The binder covers a patch on a hydrolase from Lactobacillaceae made up of a strand near the N-terminus, neighbouring strands and loops, and a short stretch of helix. The binder is a 63-residue miniprotein whose third strand pairs with that N-terminal strand, backbone to backbone. All structures and binding effects here are computed, not measured.

Target sequence: MEERLLILISLKTGDLLLVKKAQNKLSEMIIRGTKQTFLDRPLAYYHIGIVEKEGTDFFVLHATKDHGCIRQPLDQFISEEGLIDVYRKSSPLINSLKILKRAKSMLEAPYNPSFRLDQPGYYCSDYVVNAFKDENIFHLSPMVFGPNGSVLPEWQQYYENLDLPVPNGQLGSSPNSLISQGHLKFIGAINS

Starting binder sequence: MKTRKAKVIEKFEDDNGDEVVSSREVPIDVDDDDDDDDDDQIVIIIFAKSKSEAEALLQLLLR

Co-folded model of the target and the binder:
Amino acid sequence: MEERLLILISLKTGDLLLVKKAQNKLSEMIIRGTKQTFLDRPLAYYHIGIVEKEGTDFFVLHATKDHGCIRQPLDQFISEEGLIDVYRKSSPLINSLKILKRAKSMLEAPYNPSFRLDQPGYYCSDYVVNAFKDENIFHLSPMVFGPNGSVLPEWQQYYENLDLPVPNGQLGSSPNSLISQGHLKFIGAINS
Amino acid sequence: MKTRKAKVIEKFEDDNGDEVVSSREVPIDVDDDDDDDDDDQIVIIIFAKSKSEAEALLQLLLR
Repeated sequence: MEERLLILISLKTGDLLLVKKAQNKLSEMIIRGTKQTFLDRPLAYYHIGIVEKEGTDFFVLHATKDHGCIRQPLDQFISEEGLIDVYRKSSPLINSLKILKRAKSMLEAPYNPSFRLDQPGYYCSDYVVNAFKDENIFHLSPMVFGPNGSVLPEWQQYYENLDLPVPNGQLGSSPNSLISQGHLKFIGAINS
Repeated sequence: MKTRKAKVIEKFEDDNGDEVVSSREVPIDVDDDDDDDDDDQIVIIIFAKSKSEAEALLQLLLR
């Protein structure tokens, strides 16, 4: 059911788009495995992308399951994704052109479905961490695949199908862990 | 008052019931005492049932 929406928001290069309300099984699993509470509000995101402003045009630089690391027009991103929240680095960016350069250097690389840093490719938050390396605001943290250090059965099966151990507690990232590090501010929502 | 470009992203159903997503630029007047850097851009996002409703919502915002 579509609802009418009228949103006005100011976007710039380096803004981060956080996606919630999962539309497929993997996205649901990511939310259930990594959701947490931060400053008394829920973080339940399954995807993250980087805004690029080029003149009056906007793009999203992100690692996607089906297409790897791509540069996607913002209007297409909005039409395809669930609910989108916008976050921004709380302090001024050190070098937005460097963020774009790093993000673009990863384009056409494959998606990393293992979420293990010892495997080729990128997953969505890993792509962002790499692009923002020089902003020095994101740290890797122990990965979670369920509440209280547990591994949800769906994640056990996921890694069994990959013939790989679950990297529970190994250093990595998720959209939610990046927000919870406290260096981003919420700017607004851009769809319902 | 100065004039800047705003990006308008619209989503609506056409006469055949098919989803249309498009983007375009519109002029928008902003206050002259906005000292912010021009490295950002206002984005207006409109989801409506029809093109005519989307245009009506845009005009209401721009008044």

True or false: with lysine 7 changed to tyrosine, the binder is no longer expected to bind as well as the starting design.

Prediction: True, it binds less well. Lys7, in the binder's first strand, forms a salt bridge with the target's Asp57 and hydrogen-bonds to the backbone of Thr56. The tyrosine candidate has no reliable pose, so its contacts are unknown, but a neutral ring cannot replace the charge pairing. Lysine stays.

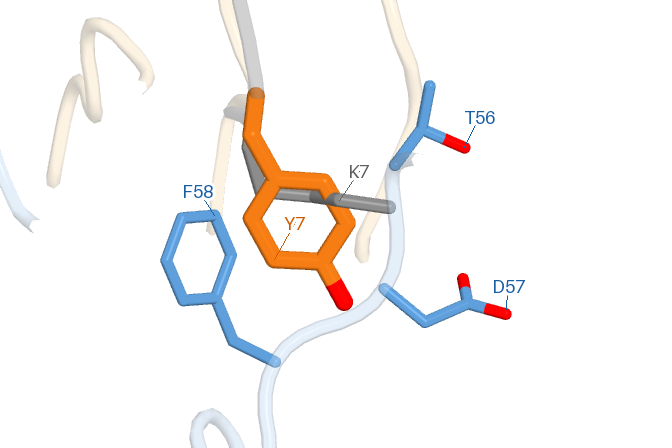
Lysine 7 to tyrosine near the target's Thr56, Asp57 and Phe58, with the old side chain gray, the new one orange and target residues blue. Each close-up shows one of several predicted models, with close polar atoms joined by dashes; the text counts only contacts that most of the models share.

Does changing isoleucine 42 to valine give less or more avid predicted binding than the best design so far?

Prediction: About equally avid. Both side chains pack against the target's Leu8 from the third strand, suggesting that isoleucine's extra carbon matters little. Elsewhere, the binder's Glu13 no longer lies near the like-charged target Glu2. Isoleucine is kept.

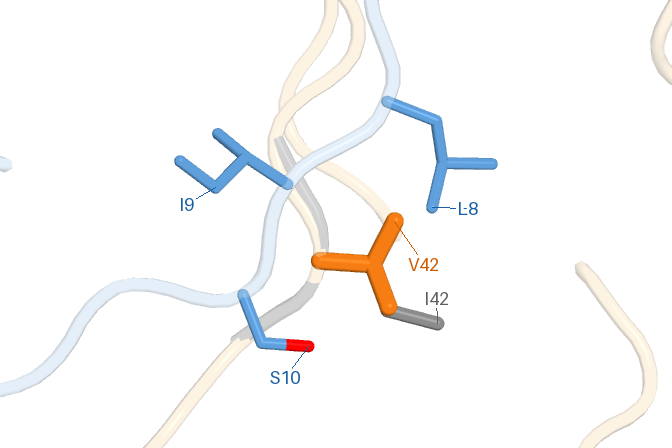
Isoleucine 42 to valine, with the target's Leu8, Ile9 and Ser10.

Is aspartate 40 to glutamine likely to harm binding?

Prediction: No, it is likely beneficial. Asp40, in the loop leading into the third strand, hydrogen-bonds to the target's Ser10 and rests against Lys12. Glutamine keeps only the Lys12 contact in this model, so the contacts do not explain the gain. Removing a charge from a long run of aspartates may help. Gln40 is carried forward.

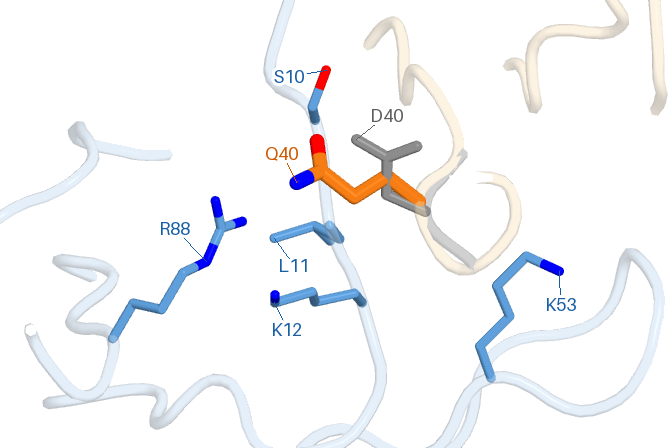
Aspartate 40 to glutamine, with the target's Ser10, Leu11, Lys12, Lys53 and Arg88.

How does aspartate 38 to proline affect the computed favourability of binding?

Prediction: It is essentially unaffected. Either residue merely grazes the target's Lys53 from the loop, which seems to tolerate a stiffer backbone here. Aspartate stays.

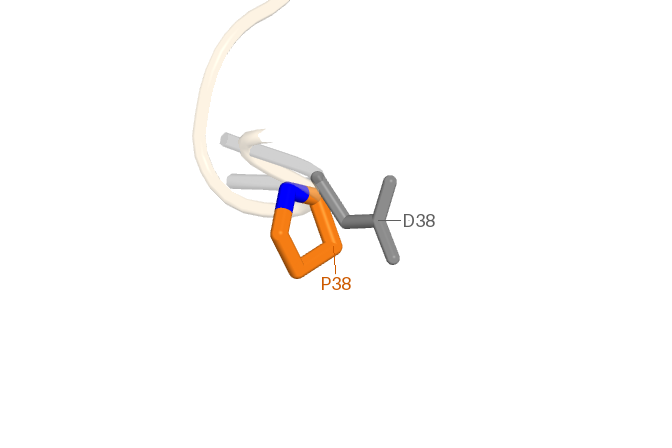
Aspartate 38 to proline, with no target residue close enough to be drawn.

Relative to the best design so far, does leucine 61 to valine make a tighter or a looser binder in the model?

Prediction: Neither. From the binder's helix, valine reaches the target's Leu6 and Leu8 just as leucine does, so the smaller side chain appears sufficient. Leu61 remains.

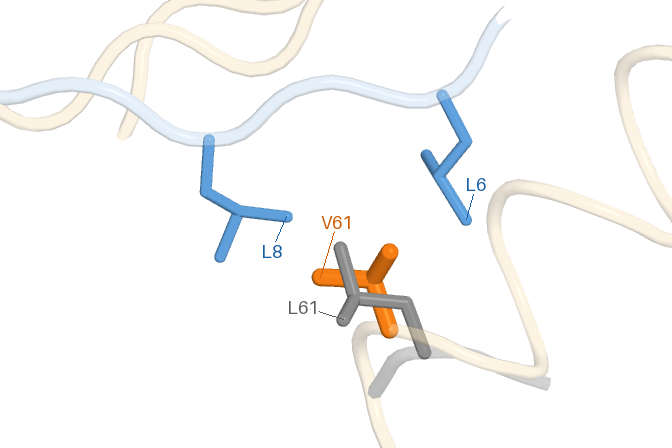
Leucine 61 to valine, with the target's Leu6 and Leu8.

True or false: with glutamate 19 changed to aspartate, predicted binding falls below that of the best design so far.

Prediction: False; it binds about as well. Glu19, in the second strand, only brushes the target's Ser79, and the shorter aspartate has no lasting contact. There was probably little to lose, and the substitution is set aside.

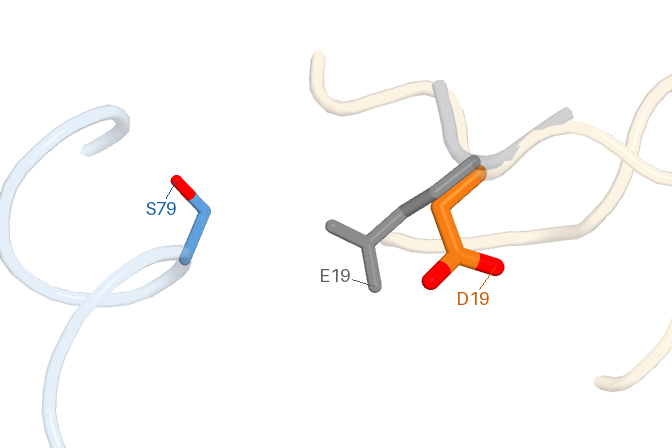
Glutamate 19 to aspartate, with the target's Ser79.

Should the candidate with lysine 11 changed to phenylalanine bind less or more avidly than the best design so far?

Prediction: More avidly. Lys11, in the first strand, hardly reaches the target's Ser79, whereas phenylalanine lies against Asp75, Ile78 and Ser79 on the target's helix. A broad nonpolar ring plausibly covers this surface better than a flexible, charged chain. Meanwhile the binder's Val21 loses touch with Ser79, and its Ile44 gains the target's Leu6. Phe11 is adopted.

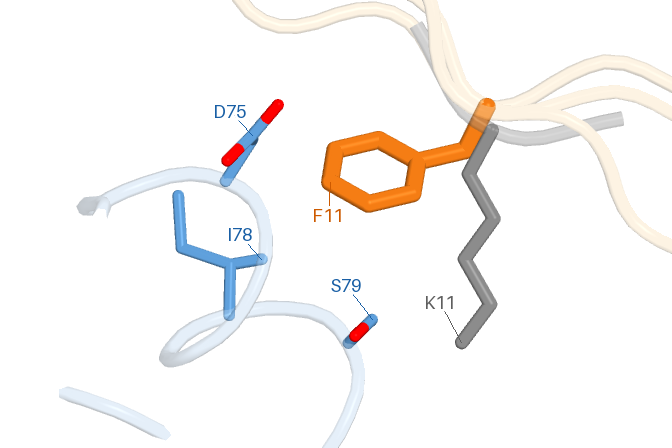
Lysine 11 to phenylalanine, with the target's Asp75, Ile78 and Ser79.

Are isoleucine 28 to phenylalanine, leucine 57 to methionine and leucine 61 to glutamate, made together, likely to harm binding?

Prediction: No, the set is likely beneficial. In the second strand, Phe28 settles against the target's Leu8, which isoleucine scarcely touched. In the helix, Met57 keeps leucine's contact with the target's Arg4 and adds Leu5 and Leu6, while Glu61 keeps Leu6 but gives up Leu8. The binder's Lys7 also gains contact with the target's Phe58. Fuller coverage of the target's leucines could explain the gain, but no single substitution can be credited. All three are carried forward.

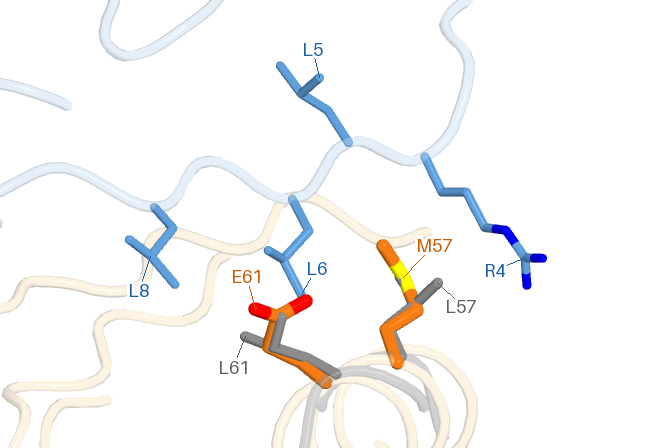
Leucine 57 to methionine and leucine 61 to glutamate, with the target's Arg4, Leu5, Leu6 and Leu8.

What does aspartate 39 to asparagine do to the computed favourability of binding?

Prediction: It is much the same. Both loop residues only skim the target's Leu11, Lys12, Thr13 and Lys53. Despite the nearby lysines, this negative charge seems dispensable. Aspartate is retained.

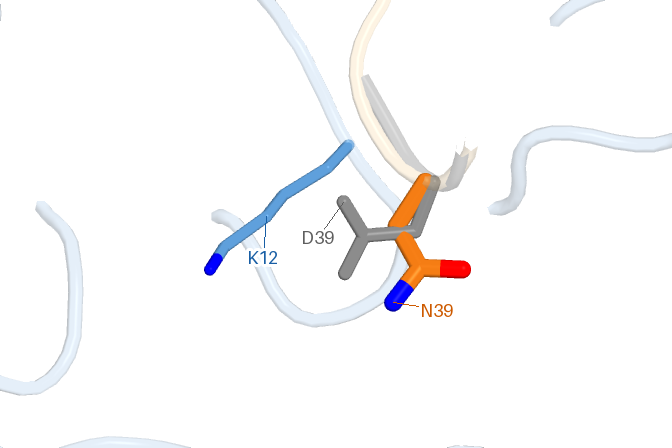
Aspartate 39 to asparagine, with the target's Lys12.

Does glutamine 41 to lysine give tighter or looser modelled binding than the best design so far?

Prediction: Neither. At the start of the third strand, lysine preserves the backbone hydrogen bond to the target's Leu11 and the packing against Lys53 and Phe58, but loses Thr56. The binder's Lys7 also parts from the target's Phe58, its Ile9 from Leu74, and its Glu25 loses a hydrogen bond to Thr56. The contacts do not explain why these losses cost so little. Glutamine stays.

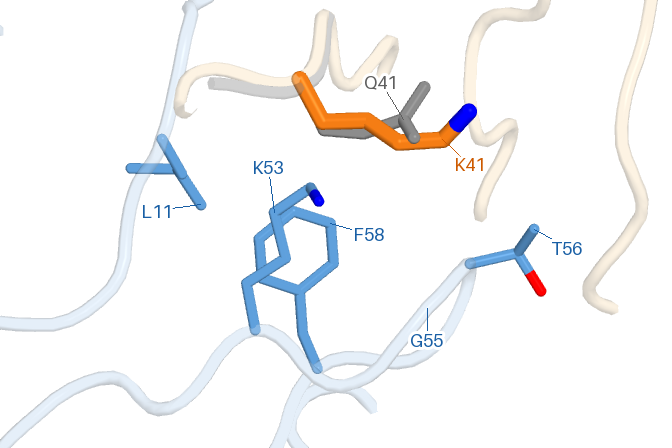
Glutamine 41 to lysine, with the target's Leu11, Lys53, Gly55, Thr56 and Phe58.

True or false: with lysine 7 changed to arginine, the binder is expected to bind less well than the best design so far.

Prediction: False; it binds about as well. Arginine keeps the salt bridge to the target's Asp57, the hydrogen bond to Thr56's backbone and the packing against Thr56 and Phe58. Further hydrogen bonding to Thr56 brings no clear benefit. Either long, positive side chain seems to serve, and lysine is kept.

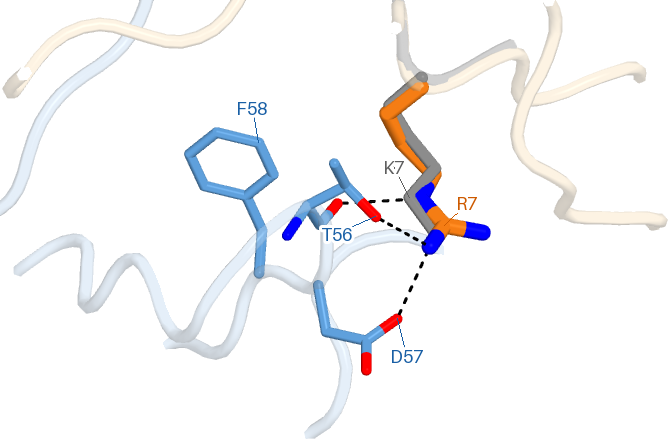
Lysine 7 to arginine, with the target's Thr56, Asp57 and Phe58.

Would glutamate 13 to tyrosine make predicted binding less or more avid than in the best design so far?

Prediction: About equally avid. Neither residue holds a persistent contact with the target from this first-strand position, so the ring presumably has nothing to grip. Glutamate remains.

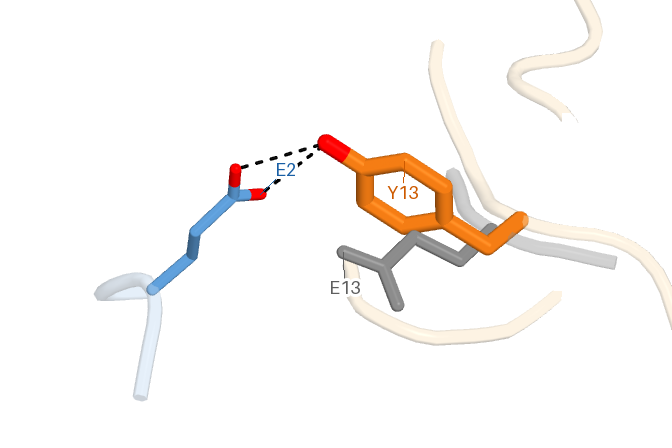
Glutamate 13 to tyrosine, with the target's Glu2.

Is glutamate 53 to arginine likely to be harmful to binding?

Prediction: Yes, likely harmful. Glu53, in the binder's helix, lies against the target's Arg4 and forms a salt bridge with it. Arginine loses both interactions and only grazes the target's Glu2, while the binder's Ile9 comes away from the target's Leu74 and Asp75. Replacing Arg4's partner with a like charge is the probable cause. Glutamate stays.

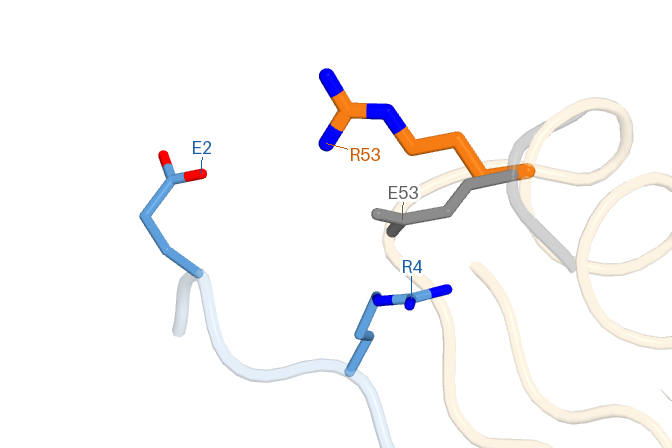
Glutamate 53 to arginine, with the target's Glu2 and Arg4.

How is the computed favourability of binding affected by glutamine 41 to methionine?

Prediction: It goes up. Methionine makes the same backbone hydrogen bond to the target's Leu11 and touches the same Lys53, Thr56 and Phe58, so the contacts alone do not explain the gain. Glutamine and lysine, which fare alike, both have polar tips, and a nonpolar chain may sit more comfortably against Phe58 and the carbon stem of Lys53. Met41 is adopted.

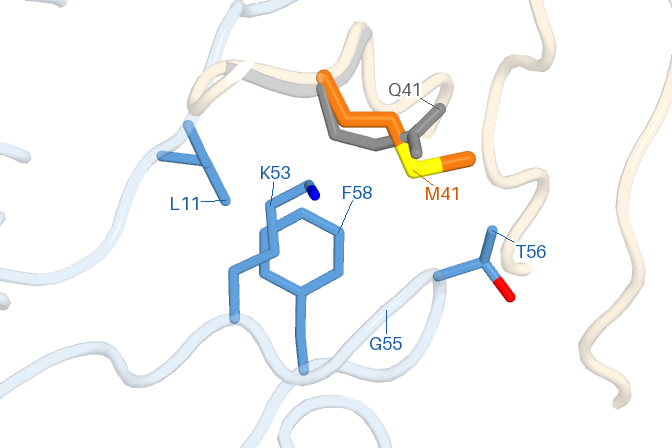
Glutamine 41 to methionine, with the target's Leu11, Lys53, Gly55, Thr56 and Phe58.

Relative to the best design so far, is the candidate with isoleucine 44 changed to aspartate expected to bind more tightly or more loosely?

Prediction: Far more loosely. Ile44 sits in the middle of the third strand, against the target's Leu6 and Leu8. With aspartate, no dependable pose emerges. A charge is costly to bury between leucines, and aspartate favours strands poorly, so both packing and strand pairing may suffer. Isoleucine is retained.

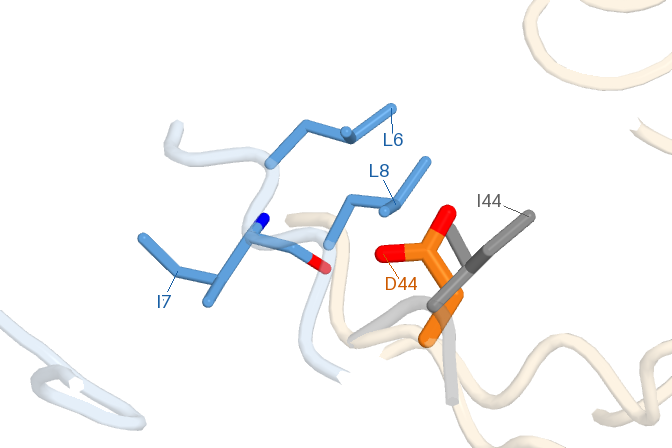
Isoleucine 44 to aspartate, laid onto the earlier design's pose, with the target's Leu6, Ile7 and Leu8.

True or false: with Met41 now in the binder, aspartate 39 to asparagine weakens predicted binding relative to the best design so far.

Prediction: False; it binds about as well. Either residue again makes only glancing contact with the target's Leu11, Lys12, Thr13 and Lys53, suggesting that this loop position remains peripheral. Aspartate stays.

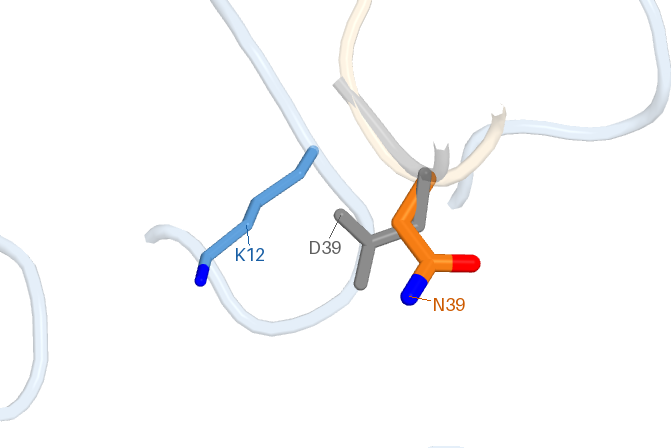
Aspartate 39 to asparagine, shown with the target's Lys12.

Is modelled binding less or more avid than in the best design so far when isoleucine 45 becomes valine?

Prediction: About equally avid. Valine keeps the backbone hydrogen bond to the target's Ile7 and the packing against Ile190. Both side chains are nonpolar and branch close to the backbone, which suits the third strand. Isoleucine is kept.

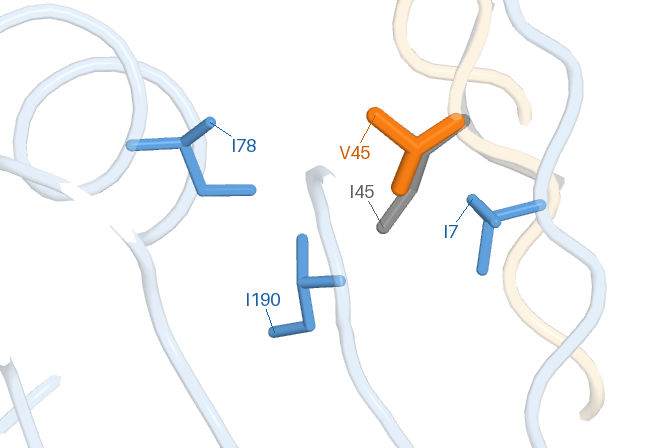
Isoleucine 45 to valine, with the target's Ile7, Ile78 and Ile190.

Is lysine 7 to isoleucine likely to harm binding?

Prediction: Yes, likely harmful. Isoleucine rests against the target's Thr56 and Phe58 but forms neither the Asp57 salt bridge nor the hydrogen bond to Thr56's backbone. Elsewhere, the binder's Ile42 loses contact with the target's Ser10, and its Glu25 is no longer close to the like-charged Asp57. Since tyrosine also does worse while arginine holds level, this position appears to need a positive, hydrogen-bonding tip. Lysine stays.

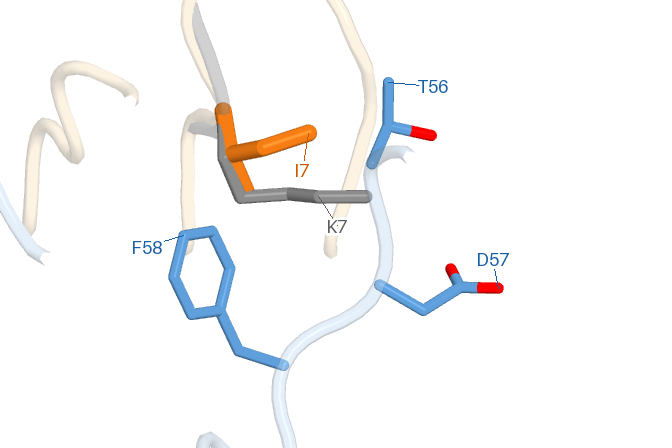
Lysine 7 to isoleucine, with the target's Thr56, Asp57 and Phe58.

The best design overall carries Phe11, Phe28, Gln40, Met41, Met57 and Glu61. It is predicted to bind far better than the starting design, with a confidently modelled interface. In that model, Gln40 does hydrogen-bond to the target's Ser10, and Glu61 does reach Leu8, so those earlier losses are not lasting.

Final binder sequence: MKTRKAKVIEFFEDDNGDEVVSSREVPFDVDDDDDDDDDQMIVIIIFAKSKSEAEAMLQLELR

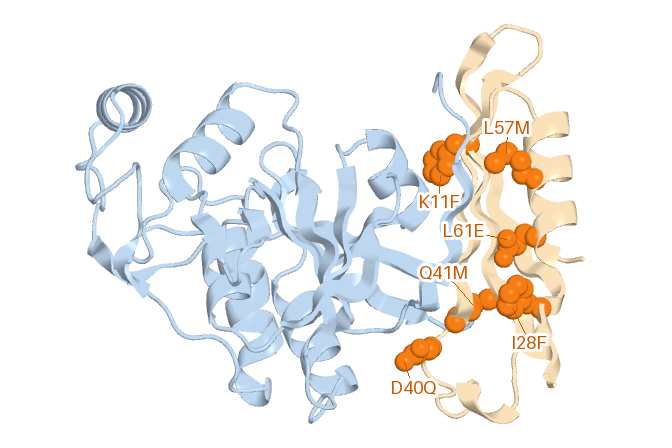
The whole final complex, with the target pale blue, the binder pale orange and side chains that differ from the start as orange spheres.

For this target, the predictions favour a binder strand whose positions 41, 43, 45 and 47 pair with the backbone of the target's Leu11, Ile9, Ile7 and Leu5. Its side chains are best nonpolar: methionine at 41 beside the target's Phe58, isoleucine or valine at 42 and 45, and above all a hydrophobic residue such as isoleucine at 44, against the target's Leu6 and Leu8. Around that strand, they favour phenylalanine at 11 on the target's helix, glutamine over aspartate at 40, and Phe28, Met57 and Glu61 as a set.

They also favour charge pairing at the edges, with lysine or arginine at binder position 7 for the target's Asp57, and glutamate at 53 for the target's Arg4. The substitutions tried at binder positions 13, 19, 38 and 39 make little predicted difference. The changes to avoid, by these predictions, are aspartate at 44, a positive charge at 53 and an uncharged side chain at 7.